# Fitting a helical minibinder to ferredoxin 1

The binder covers a loop-rich surface of ferredoxin 1, an iron-sulfur protein from Pseudomonas putida, where proline, valine, isoleucine and leucine side chains lie among acidic residues. None of these binders has been made or tested, so structures and binding effects alike are predictions.

The target sequence: TFVVTDNCIKCKYTDCVEVCPVDCFYEGPNFLVIHPDECIDCALCEPECPAQAIFSEDEVPSGMENFIELNAELAEIWPNITERKDALPDAEEWDGKPGKIADLER

The starting binder, 63 residues long: SRRAKRAYNFVVREMSKIYKALKRMVKENVGSKRRQKRIMKRIRRVVREIIDTAMRLIAILLN

A model of the two together, with the target as the first chain:
Amino acid sequence: TFVVTDNCIKCKYTDCVEVCPVDCFYEGPNFLVIHPDECIDCALCEPECPAQAIFSEDEVPSGMENFIELNAELAEIWPNITERKDALPDAEEWDGKPGKIADLER
Amino acid sequence: SRRAKRAYNFVVREMSKIYKALKRMVKENVGSKRRQKRIMKRIRRVVREIIDTAMRLIAILLN
Repeated sequence: TFVVTDNCIKCKYTDCVEVCPVDCFYEGPNFLVIHPDECIDCALCEPECPAQAIFSEDEVPSGMENFIELNAELAEIWPNITERKDALPDAEEWDGKPGKIADLER
Repeated sequence: SRRAKRAYNFVVREMSKIYKALKRMVKENVGSKRRQKRIMKRIRRVVREIIDTAMRLIAILLN
């Protein structure tokens, strides 16, 4: 599976949603997640994320392994997103800032 | 190559359309959510196989 990690928080660019052939993205107020059982491991979304927040499960950066389980959990709760949307208003301000999991909105 | 990337994008867009249509048909014609999930899992496996095959053919023919 692929995993959406910290830098997506407060950015939510959604470019990745447009290239997912199986619509396995789910959205919260300021974050996106991938459903691990629906993901087909095609890797199409990874290069499309402007925040470089999407990784193969095996390549998740050190210190971000908690996002693996977080994606699986939130994908069962949050609504499916199948079309690209505008990024959050302050996406460019927050892009690149570390430790944004404290700002995650459920 | 540029031709390969264009062919790749075309395959992804067309597969996405087909997947969405299949998902609608399953939702409308299968009453059990458990069966819906099982059928959709099988469809996703087929989508992956088609994309993999198309990517290999694109690499051979356009690279």

On the binder's first helix, Tyr8 and Val12 rest against target Leu44, Tyr19 lies on Val22, and Lys23 hydrogen-bonds to Asn80. On its second helix, Arg44 spans target Val22, Glu38 and Ile40, Val47 meets Val22, Arg48 reaches Ile40 and Asp41, and Ile51 covers Pro21. Each design makes one replacement in the incumbent, the best binder so far.

## 1. p.Tyr19Glu

There is reason to expect that p.Tyr19Glu weakens binding. The aromatic ring lying on target Val22 is gone, and the binder can no longer be placed reliably. A carboxylate is probably a poor substitute against a hydrophobic side chain, especially in acidic surroundings. Tyr19 stays.

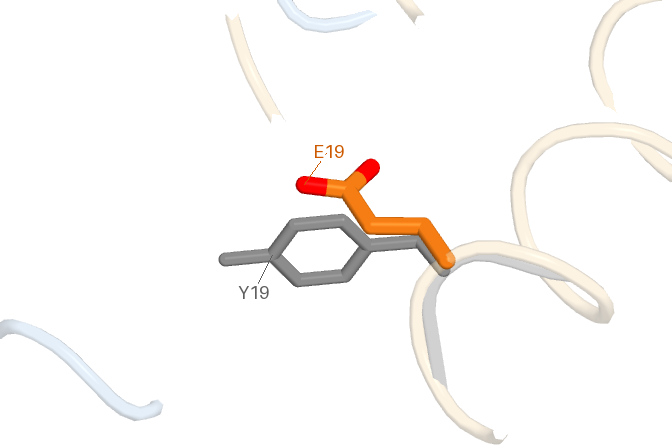
For p.Tyr19Glu, the old binder is laid onto the new pose, with the old side chain gray and the new orange; target residues, blue in close-ups, are too distant to appear here. Only one of the repeated predictions is pictured each time, with dashes for its possible hydrogen bonds; the text goes by what most predictions agree on, which may be fewer bonds.

## 2. p.Lys23Thr

Against the target, the p.Lys23Thr variant is predicted to perform on par with the incumbent. Threonine gives up the hydrogen bond to target Asn80 and finds no lasting partner. Elsewhere, binder Lys5 and Lys20 gain salt bridges to target Glu48 and Asp23, and binder Val47 reaches Pro21 while Val12 leaves Leu44. These shifts bring no net advantage, and the incumbent stands.

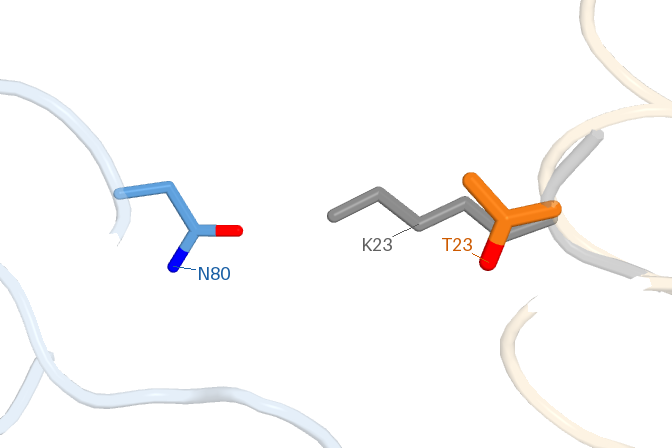
The p.Lys23Thr replacement is shown beside target Asn80.

## 3. p.Arg48Tyr

Owing to p.Arg48Tyr, the modelled complex weakens. Binder Arg48 hydrogen-bonds to the backbone of target Ile40 and lies along Ile40 and Asp41. A rigid phenol may be unable to reproduce that arrangement, although the variant's pose is too uncertain to say. Arg48 is retained.

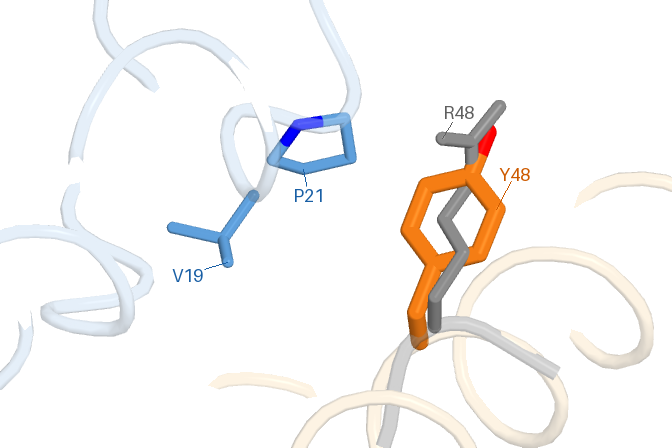
For p.Arg48Tyr, the old binder is laid onto the new pose, with target Val19 and Pro21 drawn.

## 4. p.Arg44Gln

In the calculations, p.Arg44Gln appears to compromise binding. The arginine stretches across target Val22, Glu38 and Ile40 and hydrogen-bonds to the Glu38 backbone. With glutamine, no dependable binding geometry emerges, plausibly because both reach and positive charge are lost. The design is set aside.

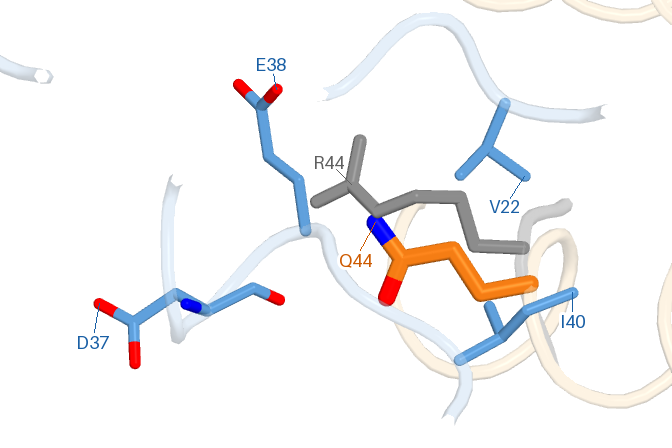
The p.Arg44Gln site is shown with target Val22, Asp37, Glu38 and Ile40.

## 5. p.Ile51Phe

The p.Ile51Phe variant gives a predicted loss of affinity. Binder Ile51 sits against the ring of target Pro21, whereas phenylalanine leaves the docking uncertain. The larger, flatter side chain may fit poorly there despite being hydrophobic too. Ile51 remains.

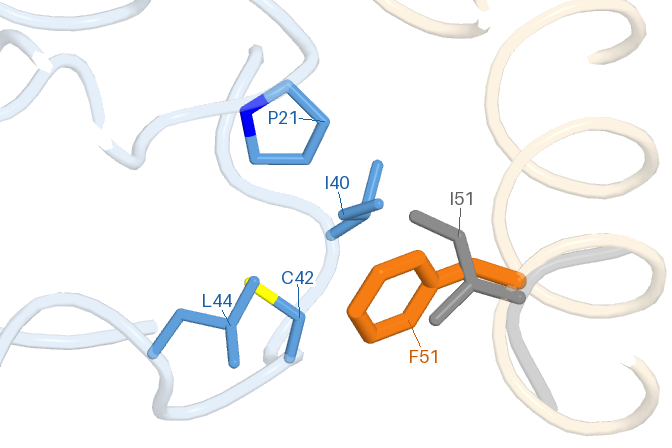
Target Pro21, Ile40, Cys42 and Leu44 are drawn around p.Ile51Phe.

## 6. p.Tyr19Leu

We can expect p.Tyr19Leu to make binding weaker. Leucine could in principle take over the tyrosine's hydrophobic contact with target Val22, but the variant has no trustworthy pose. This suggests that hydrophobicity alone is insufficient at this position, and the starting design remains the incumbent.

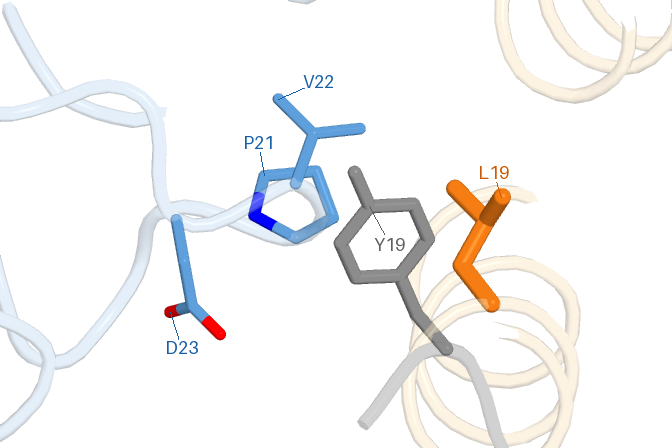
The p.Tyr19Leu replacement appears with target Pro21, Val22 and Asp23.

## 7. p.Ser16Lys

Against the target, p.Ser16Lys is predicted to perform far better than the incumbent. Ser16, on the binder's first helix, only grazes target Cys20 and Pro21. Lysine runs along Glu18, forms a salt bridge with Asp23, and hydrogen-bonds to the backbones of Val17, Cys20 and Thr82. Its length apparently delivers a positive charge into a cluster of oxygens that serine cannot reach.

Binder Lys20 also pairs with target Glu83, and binder Val47 meets Pro21, while the contacts from binder Val12 to Leu44 and from Lys23 to Asn80 lapse. This design becomes the incumbent.

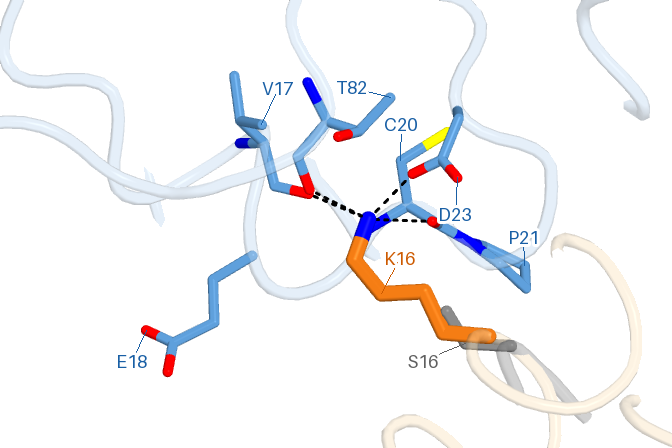
The p.Ser16Lys site is shown among target Val17, Glu18, Cys20, Pro21, Asp23 and Thr82.

## 8. p.Lys20Arg

With p.Lys20Arg, the computed complex strengthens slightly. One helical turn from binder Lys16, the old lysine pairs with target Glu83. Arginine preserves that salt bridge, adds another to Asp23, and hydrogen-bonds to the Thr82 backbone, probably because its broad guanidinium group can face several acceptors at once. Arg20 is carried forward with Lys16.

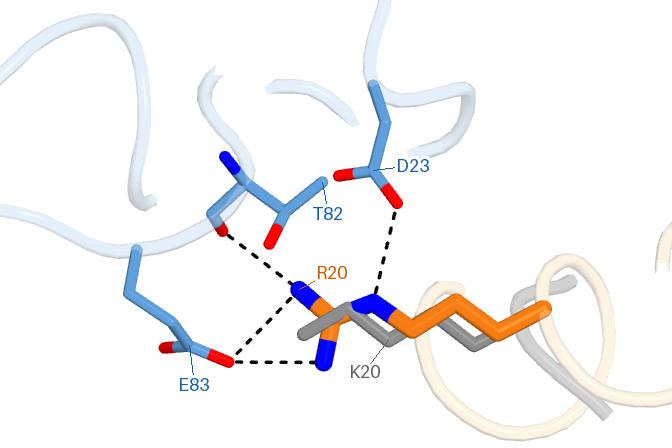
The p.Lys20Arg replacement is drawn with target Asp23, Thr82 and Glu83.

## 9. p.Lys16Arg

By prediction, p.Lys16Arg appears to impair binding. Arginine keeps the lysine's partners in the incumbent and adds hydrogen bonds to the backbones of target Glu18 and Thr82, so the local contacts do not explain the decline. Farther away, binder Val47 loses target Pro21 and Val22, and binder Val12 replaces Tyr8 against Leu44. Accommodating the bulkier group may shift the helices unfavorably. Lys16 stays.

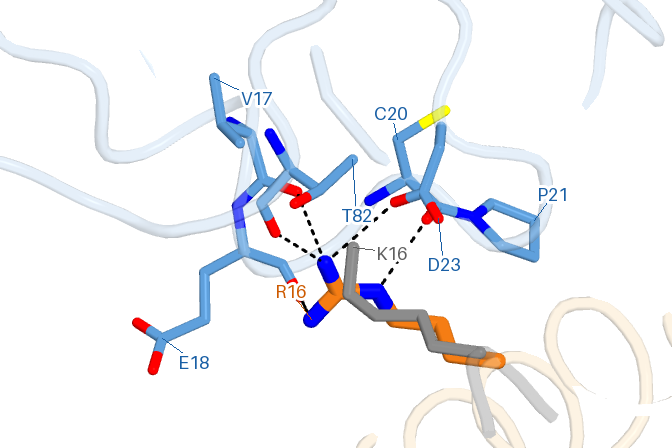
Target Val17, Glu18, Cys20, Pro21, Asp23 and Thr82 are shown around p.Lys16Arg.

## 10. p.Lys23His

For p.Lys23His, predicted affinity is about unchanged. Binder Lys23 now only brushes target Asn80, and histidine makes no persistent contact, so there seems little to lose here. Binder Lys16 stops packing against target Cys20 without evident cost. The replacement is not adopted.

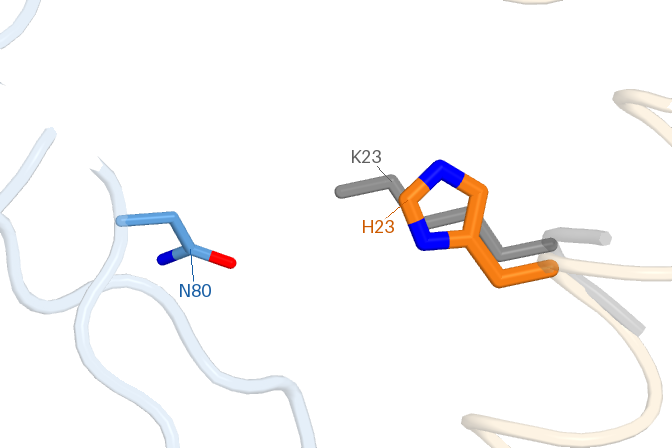
The p.Lys23His site is shown with target Asn80.

## 11. p.Val47Met

There is reason to expect that p.Val47Met makes binding neither stronger nor weaker. Methionine covers target Pro21 and Val22 just as valine does, while binder Lys16 again loses its packing against Cys20. The position seems to accept a longer, flexible hydrophobic chain without profiting from it. The incumbent keeps Val47.

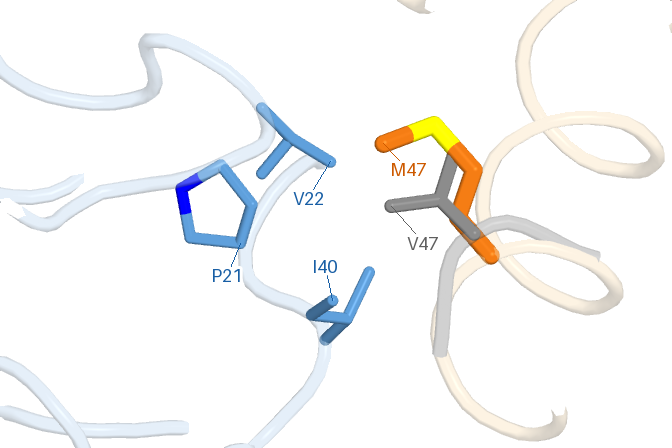
The p.Val47Met replacement appears beside target Pro21, Val22 and Ile40.

## 12. p.Arg44Asn

The p.Arg44Asn variant is predicted to fare worse against the target than the incumbent. Asparagine still touches target Ile40 but no longer reaches Val22 or Glu38. Binder Lys16 also loses packing against Glu18 and Cys20, and binder Val47 leaves Pro21. As with glutamine, a shorter, neutral amide seems unable to stand in for arginine, which is kept.

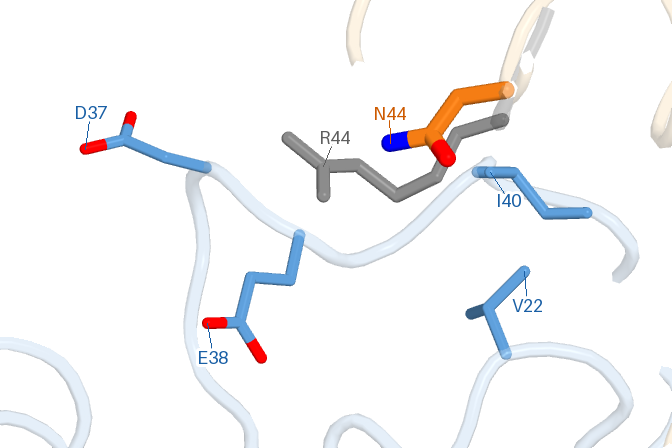
Target Val22, Asp37, Glu38 and Ile40 are drawn with p.Arg44Asn.

## 13. p.Tyr19Leu

Owing to p.Tyr19Leu, now made alongside Lys16 and Arg20, the modelled complex weakens greatly. Leucine does contact target Val22. Binder Arg44, however, trades its packing against Ile40 for a salt bridge to Glu38, binder Val47 loses Pro21, and binder Tyr8 gains a hydrogen bond to the Leu44 backbone. These mixed changes hardly account for so large a drop, though the tyrosine's shape may help seat the binder. Tyr19 is retained.

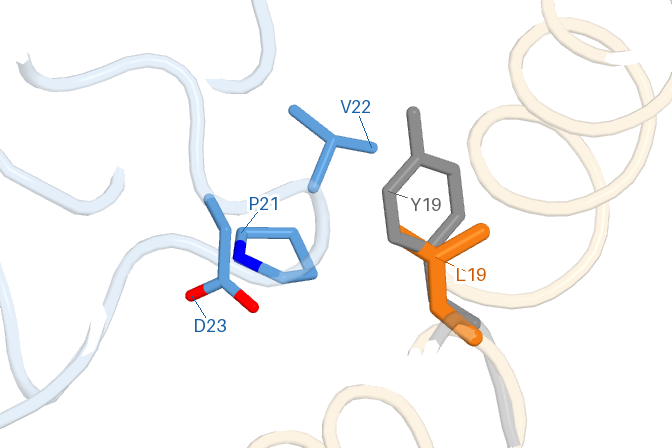
The p.Tyr19Leu site is shown with target Pro21, Val22 and Asp23.

## 14. p.Ile51Tyr

In the calculations, p.Ile51Tyr appears to compromise binding severely. Tyrosine lies against target Cys42 and Leu44 instead of Pro21. Binder Tyr8, Arg44 and Val47 lose their respective contacts with target Leu44, Ile40 and Pro21. Taken with the phenylalanine result, this suggests that an aromatic ring is too bulky for the isoleucine's place. The incumbent stands.

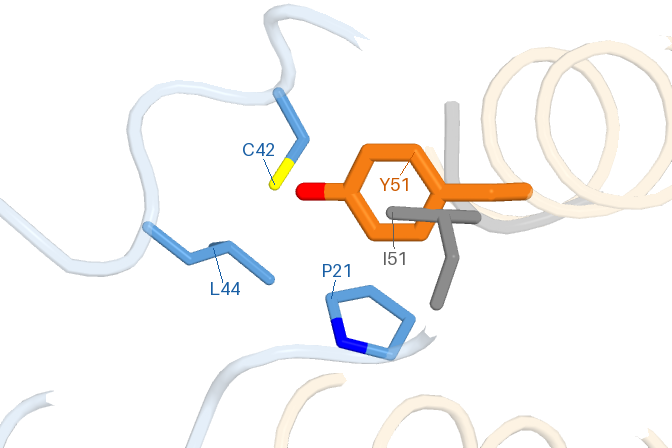
The p.Ile51Tyr replacement is drawn with target Pro21, Cys42 and Leu44.

## 15. p.Tyr8Arg

The p.Tyr8Arg variant gives a slight gain in predicted affinity. Near the start of the binder's first helix, packing against target Leu44 gives way to a salt bridge with target Glu48. The charge pair is apparently worth a little more than the contact it replaces, and Arg8 joins the incumbent.

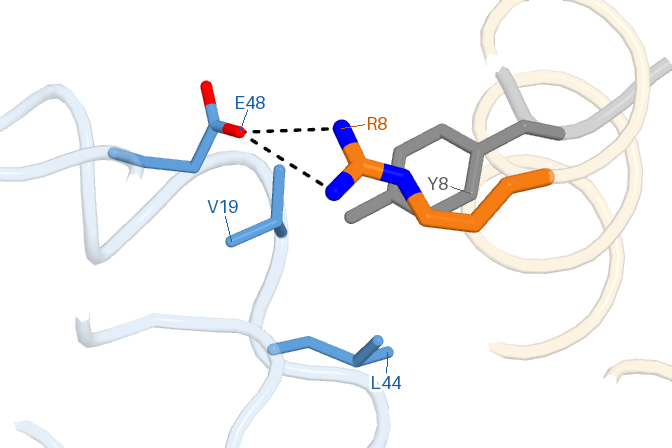
Target Val19, Leu44 and Glu48 are shown around p.Tyr8Arg.

## 16. p.Lys23Ser

We can expect p.Lys23Ser to leave binding much as it is. The lysine's glancing contact with target Asn80 disappears, serine finds no stable partner, and binder Arg48 picks up packing against target Asp41. As with threonine and histidine, the position seems to contribute little. Lys23 remains.

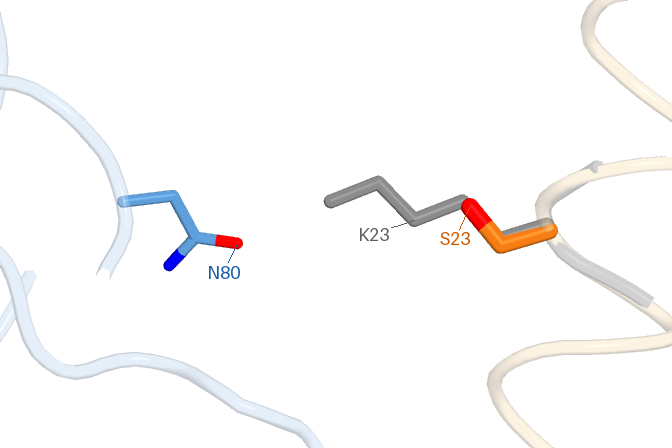
The p.Lys23Ser replacement is shown beside target Asn80.

## What this surface asks of a binder

The best design is p.Tyr8Arg/p.Ser16Lys/p.Lys20Arg, which has a confidently modelled interface and is predicted to bind far better than the start.

Its sequence: SRRAKRARNFVVREMKKIYRALKRMVKENVGSKRRQKRIMKRIRRVVREIIDTAMRLIAILLN

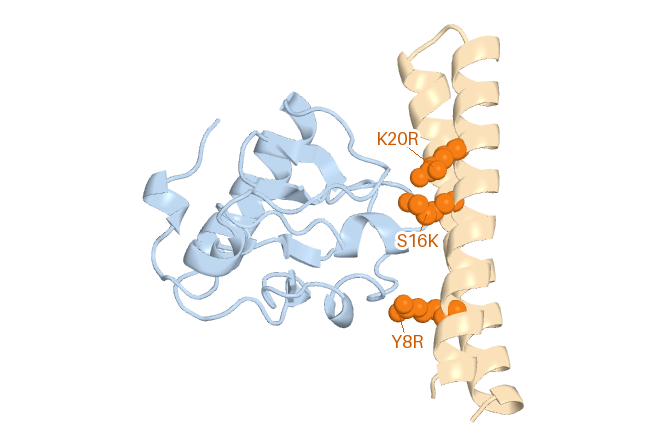
The whole final complex shows the target in pale blue and the binder in pale orange, with the side chains of p.Tyr8Arg/p.Ser16Lys/p.Lys20Arg as orange spheres.

The predictions favor positive charges placed where they can reach the target's carboxylates and backbone carbonyls. The largest gain comes from lysine at binder position 16, which engages target Asp23 and the nearby backbone; serine seems too short for that site and arginine too bulky. Arginines add smaller gains at position 20, facing target Asp23 and Glu83, and at position 8, facing Glu48. On the second helix, the arginines at 44 and 48 are worth preserving against the loop around target Ile40, with shorter amides disfavored at 44 and tyrosine at 48.

Over target Pro21 and Val22, the predictions favor particular shapes. Binder position 47 accepts valine or methionine, and peripheral position 23 tolerates every replacement tried, but positions 19 and 51 are more demanding. They are best left as tyrosine and isoleucine, avoiding glutamate or leucine at 19 and aromatic rings at 51.